# Single edits to a nanobody modelled against a DUF4177 protein

The surface covered by the binder consists mainly of β-strands, with a few adjoining loop residues, and mixes aromatic, aliphatic, polar and charged side chains. It belongs to the target, a DUF4177 domain-containing protein from Geodermatophilaceae. The binder was a 115-residue nanobody (VHH), edited one residue at a time, with each design made from the running best and compared with it.

Target sequence: MPTWEYASVITANDAESQRAGVSVKLPGGQSERQQGDTSSVLNKLGSEGWELVSYHSSGSGSWGFEQFWLKRQTGA

Starting nanobody sequence: EVQLVESGGGLVQAGESLRLSCAASGSIADFIEVGWYRQPPGKQREGVAAIFGEVFDPYAESVKGRFAISKANAKNTVYLQMNSLRPEDTAVYYCKVVRLFREYWGQGTQVTVSS

Predicted starting complex, target first:
């Protein structure tokens, strides 16, 4: 019987200041700021067995954020 | 279900400071976003400051260097320190939190800055 664990990737941007960032939260861990852009972070997670399963975005004024949920099978 | 209650608003003179508080009915440690928004008279609601997990804490350009957002997880409370207030900061200030795909908003607290 397969079981799953989940991770999330949060991106945020601010068009006025031109700042953006990416953070990853793994199971049981804290959110950790990442180097690189969203694509590189998702590809790294993919190489570690994570599959994207859900996407959500929101914004207000000059701000935007995205949330990606990923899963992978637990165990061997 | 999360309930949010803002406090700390009021009438102040230009150049003074206020500290807004937003008490949550549950833990804020798990929130994806905690933030402050404001609606000036006759204008649309706009973002003021937010904490986006470990990504960064964005601020509206008009408040950078003057306002500071923080949170105290042990008290389930979000704060907005507002320094060097200006008449254009006059607005109803709202607290917002996001958990998963649900947004929760407070009822708002009025801040009025006289010249």
């Amino acid at each position: 019987m397969p079981t799953w664990e989940y991770a999330s990737v949060i991106t945020a941007n601010d068009a006025e200041s031109q700042r953006a960032g990416v953070s990853v939260k793994l199971p049981g861990g804290q959110s950790e700021r990442q180097q690189g852009d969203t694509s590189s972070v998702l590809n790294k997670l993919g190489s570690e067995g994570w599959e994207l399963v859900s996407y959500h975005s929101s914004g207000s004024g000059s701000w935007g954020f995205e949330q990606f949920w990923l899963k992978r099978q637990t165990g061997a | 279900e999360v309930q949010l209650v803002e406090s700390g608003g009021g009438l102040v003179q230009a150049g003074e400071s206020l500290r807004l508080s937003c008490a949550a009915s549950g833990s804020i440690a798990d929130f994806i976003e905690v933030g402050w928004y404001r609606q000036p008279p006759g204008k649309q609601r706009e973002g003021v400051a937010a904490i986006f997990g470990e990504v960064f804490d964005p601020y509206a350009e008009s408040v950078k260097g003057r306002f500071a957002i923080s949170k105290a997880n042990a008290k389930n409370t979000v704060y907005l320190q507002m320094n060097s207030l200006r008449p254009e900061d006059t607005a109803v200030y709202y607290c917002k939190v996001v958990r998963l795909f649900r947004e929760y908003w407070g009822q708002g607290t009025q801040v009025t800055v006289s010249s």

All structures and binding effects described here were computed, and none has been tested by experiment. Numbering runs sequentially along each chain and follows no antibody scheme. Residues belong to the binder unless identified as the target's.

## 1. I32W

The first design enlarged I32 in CDR1 to tryptophan. The starting nanobody could not be placed reliably on the target, so the isoleucine's contacts were unknown. Predicted affinity stayed about the same, and the edit was dropped. W32 lay against target S8, I10, F65, Q67 and W69, suggesting that a large ring could fit there without adding much.

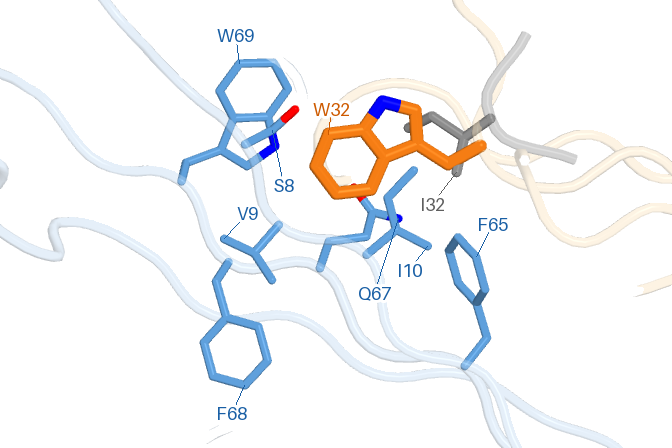
I32W beside target S8, V9, I10, F65, Q67, F68 and W69, with the old side chain gray, the new one orange and target residues blue. Here and below, any dashes link polar atoms that lie close in one sampled model; the description keeps to bonds found in a majority of the models.

## 2. D57Y

In CDR2, D57, whose contacts were likewise unknown, became tyrosine. Predicted affinity rose, and this design became the running best. Y57 formed a backbone hydrogen bond to target R19. Since that bond needs no particular side chain, the tyrosine may have acted indirectly, by favoring a suitable loop conformation.

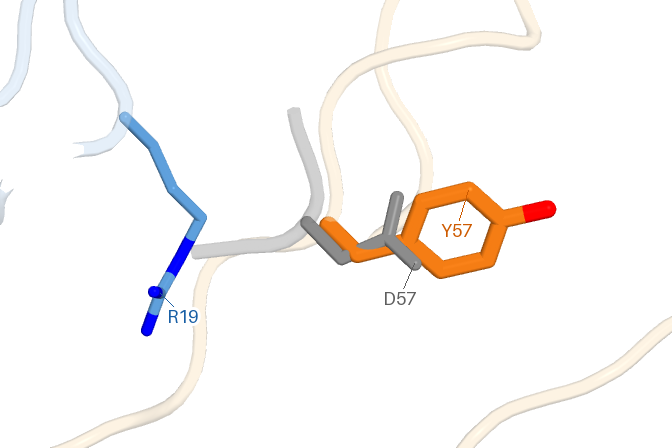
D57Y with target R19.

## 3. F101R

F101 in CDR3, which rested against target H56, was changed to arginine. The design was expected to be a weaker binder and was set aside. It had no dependable binding orientation, perhaps because the interface at this stage was too fragile to tolerate exchanging a ring for a flexible, charged chain.

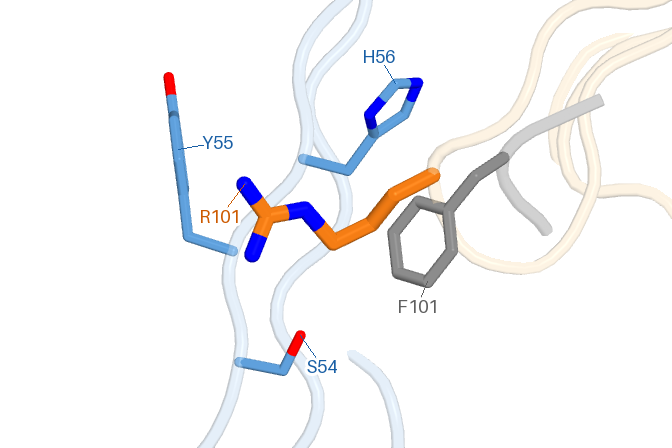
F101R with target S54, Y55 and H56.

## 4. Y59R

Arginine next replaced Y59, a CDR2 residue that only grazed target W63. Predicted affinity fell sharply, and the tyrosine stayed. The variant could not be positioned with confidence. Losing so slight a contact hardly explains the fall, though a positive charge near target R19 may have been unfavorable.

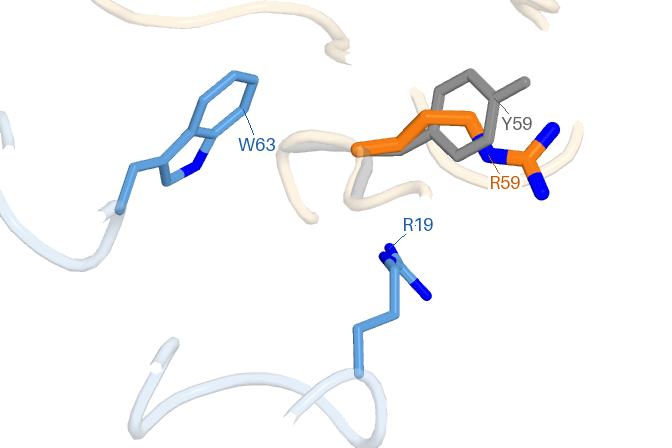
Y59R, laid onto the earlier design's pose, with target R19 and W63.

## 5. Y59K

The same tyrosine, at the edge of target W63, was changed to lysine. This design was expected to be a much weaker binder and was discarded. Again no reliable pose emerged. The two results suggest that the position disfavored positive charge, needed its ring to support the loop, or both.

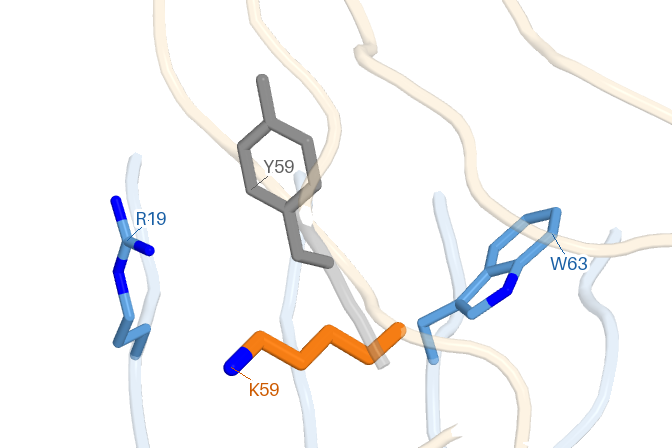
Y59K with target R19 and W63.

## 6. P58F

P58 in CDR2, in marginal contact with target D14, R19 and W63, became phenylalanine. Predicted affinity rose, and the edit joined D57Y in the running best. F58 packed against all three residues as well as target A12 and N13, while framework Y37 gained contact with target S60. The ring probably filled space that proline left open, although freeing the backbone may also have helped.

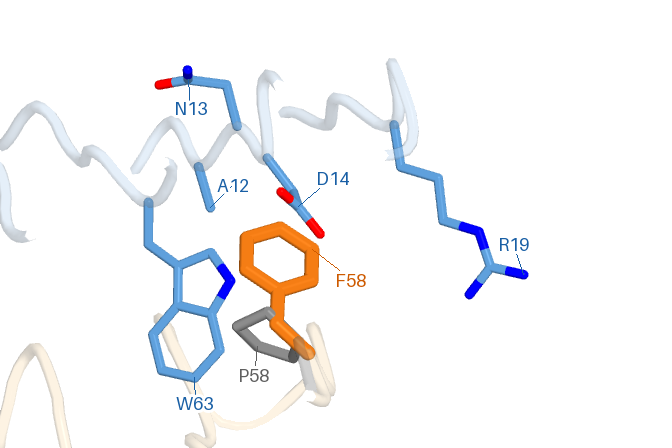
P58F with target A12, N13, D14, R19 and W63.

## 7. F101R

With F58 in place, F101 still lay against target H56 and was again changed to arginine. This time predicted affinity was essentially unchanged, and the edit was not kept. R101 maintained the H56 contact and hydrogen-bonded to the backbone of target Y55. Firmer anchoring through CDR2 may have made the ring dispensable, illustrating how an edit's effect can depend on its background.

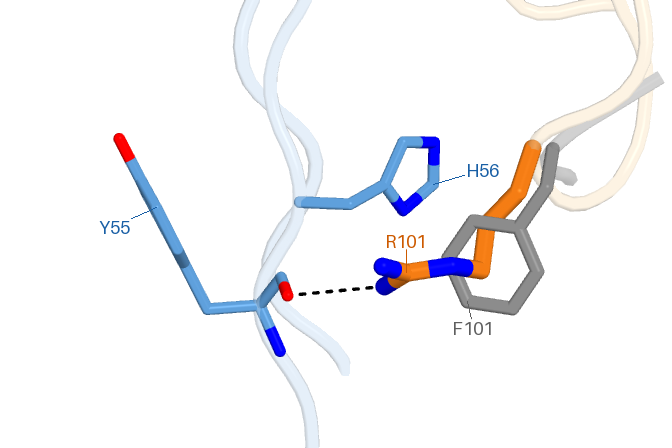
F101R with target Y55 and H56.

## 8. F56E

Glutamate replaced F56, a CDR2 residue covering target A12, G21, V22, S23 and R33. The design was expected to bind about as well as the running best, which was retained. E56 formed salt bridges with target R19 and R33 and packed against target G21 and R33. The charge pairs plausibly just offset the lost packing and the cost of taking a carboxylate out of water.

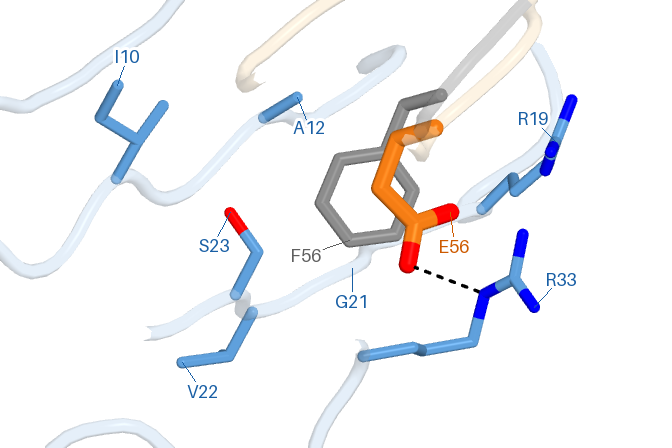
F56E with target I10, A12, R19, G21, V22, S23 and R33.

## 9. E54D

E54 in CDR2, which leaned on target S31, was shortened to aspartate. Predicted affinity held steady, so the glutamate remained. D54 scarcely reached that serine, but neighboring G53 gained a backbone hydrogen bond to it, and the two changes may have cancelled.

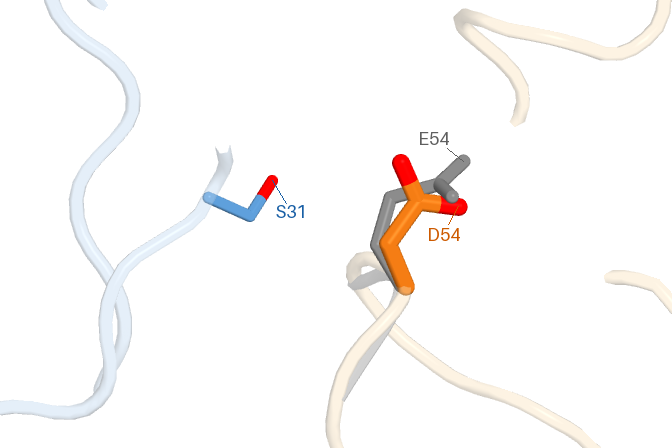
E54D with target S31.

## 10. F101Y

This design added a hydroxyl to F101, the ring next to target H56. There was little change in predicted affinity, and the edit was not carried forward. Y101 made the same contact, with no evident partner for its hydroxyl.

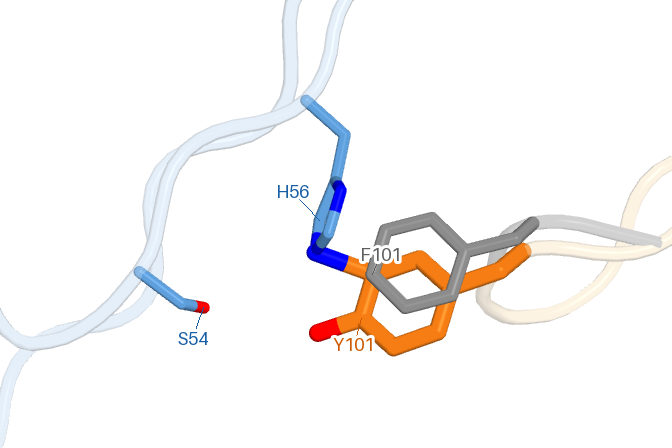
F101Y with target S54 and H56.

## 11. G53A

G53 in CDR2, which lightly brushed target I10, S23 and S31, became alanine. The design was expected to be a stronger binder and became the running best. A53 packed against target I10 and made a backbone hydrogen bond to target S31. The methyl group probably filled a small nonpolar gap, and it may also have restrained the loop.

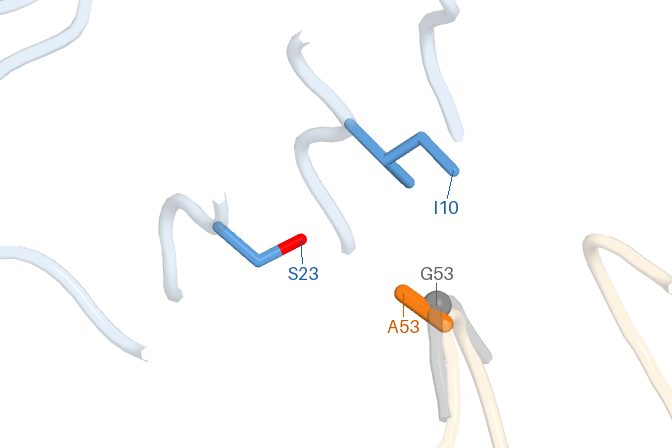
G53A with target I10 and S23.

## 12. F31A

F31 in CDR1 had no persistent contact with the target and was trimmed to alanine. Predicted affinity remained similar, and the running best stood. A31 made no lasting contact either. The salt bridge between D30 and target K25 disappeared, which suggests that this pair contributed little.

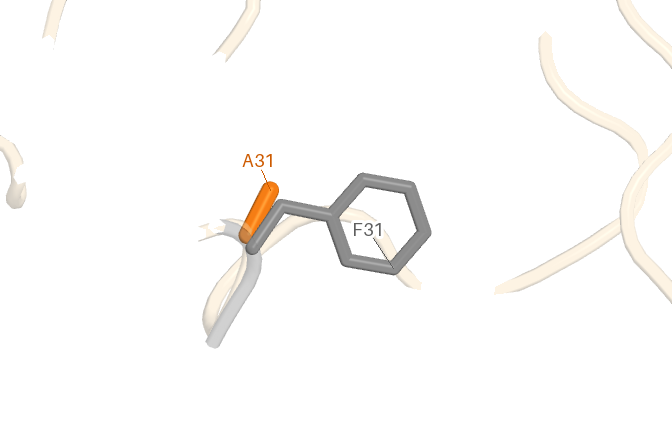
F31A, with no target residue near enough to be drawn.

## 13. I32Q

In the running best, I32 sat against target I10, F65 and Q67, and it was now changed to glutamine. Predicted affinity fell, and the edit was rejected. Q32 still touched target F65 and hydrogen-bonded to target Q67, but left target I10. Elsewhere, target R19 lost its contacts with Y57 and F58 and lay near the like charge of the binder's K64. A polar amide seemingly suited this largely hydrophobic patch poorly.

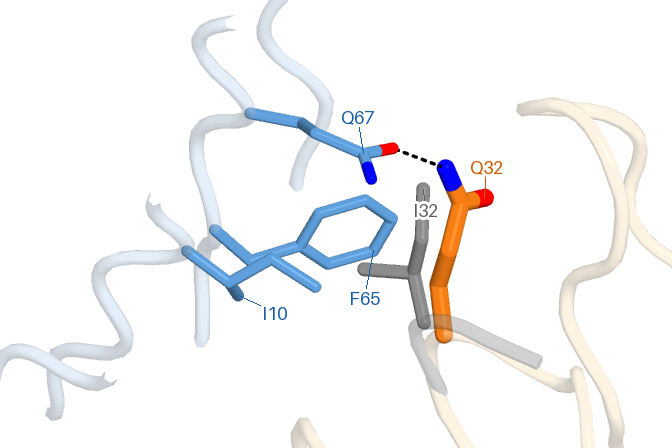
I32Q with target I10, F65 and Q67.

## 14. I32N

The shorter asparagine then replaced I32 on the same patch of target I10, F65 and Q67. A weaker binder was again predicted, and isoleucine was kept. N32 made the same contacts as glutamine had, while K96 lost its hydrogen bond to target S60. For both amides, a hydrogen bond apparently failed to repay the lost nonpolar packing.

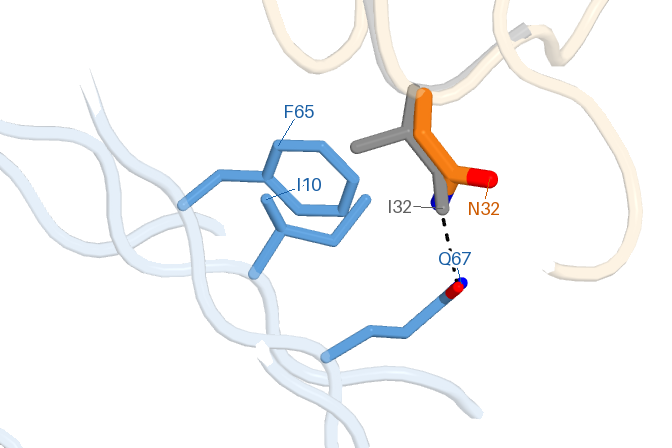
I32N with target I10, F65 and Q67.

## 15. F56I

F56, spanning target A12, G21, V22, S23 and R33, was changed to isoleucine. Predicted affinity rose, making this design the running best. I56 touched only target G21, V22 and R33. Framework W105 gained contact with target S60, whereas F52 left target W63 and V55 lost its backbone hydrogen bond to target R33. These contacts do not readily explain the gain, though a smaller hydrophobic residue may have let the nanobody settle differently.

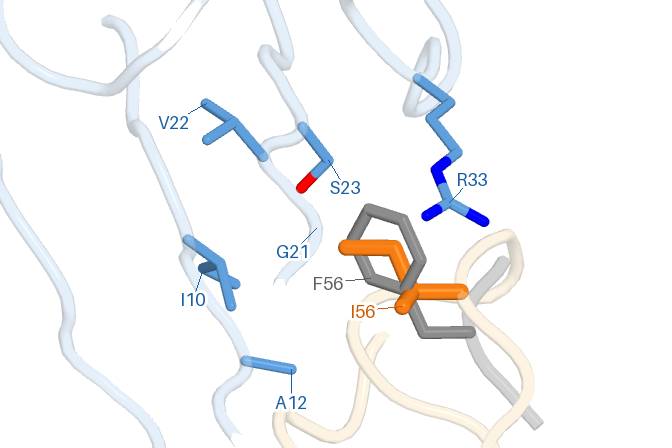
F56I with target I10, A12, G21, V22, S23 and R33.

## 16. A29K

A29 in CDR1, which had no consistent partner on the target, became lysine. Predicted affinity hardly moved, and the edit was left out. K29 found no steady partner either, and probably remained in solvent.

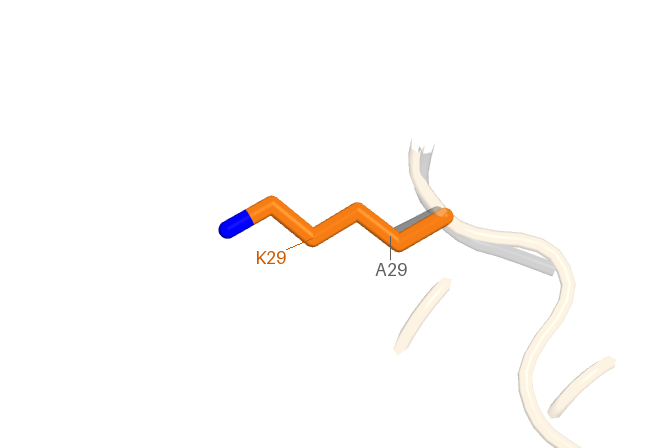
A29K, with no target residue close enough to be shown.

## The resulting design and the target's preferences

The best design overall carried D57Y, P58F, G53A and F56I, all in CDR2. It was expected to be a much stronger binder than the starting nanobody, and its interface was modelled with confidence.

Final nanobody sequence: EVQLVESGGGLVQAGESLRLSCAASGSIADFIEVGWYRQPPGKQREGVAAIFAEVIYFYAESVKGRFAISKANAKNTVYLQMNSLRPEDTAVYYCKVVRLFREYWGQGTQVTVSS

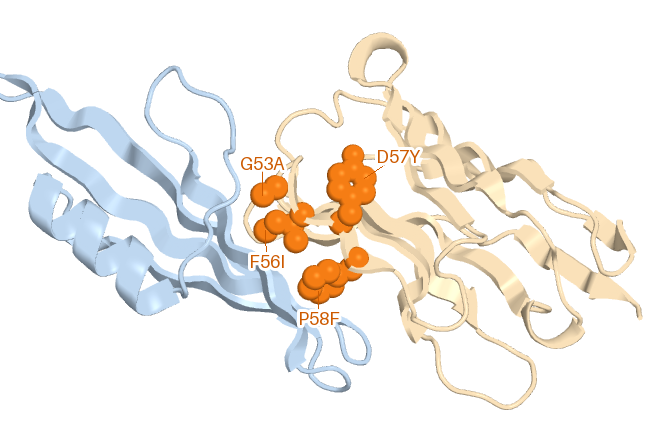
The whole final complex, with the target pale blue, the binder pale orange and side chains that differ from the start as orange spheres.

The predictions favor an interface centered on CDR2, with nonpolar side chains matched to the available space. They prefer an aromatic ring at position 58 against target A12, N13, D14, R19 and W63, alanine at 53 against target I10, and a branched aliphatic residue at 56 against target G21, V22 and R33. Tyrosine is favored at 57 and 59, possibly for loop shape, since in the final model Y59 rather than Y57 made the backbone hydrogen bond to target R19.

Around this center, the models favor a hydrophobic residue at 32, which joined F52 and V98 on target F65. Y37, K96 and W105 met target S60, although none was varied. Position 101 accepted phenylalanine, tyrosine or arginine once F58 was present, and the edits at 29 and 31 mattered little. The predictions argue against positive residues at 59 and polar amides at 32, and they give no advantage to trading nonpolar packing for salt bridges at 56.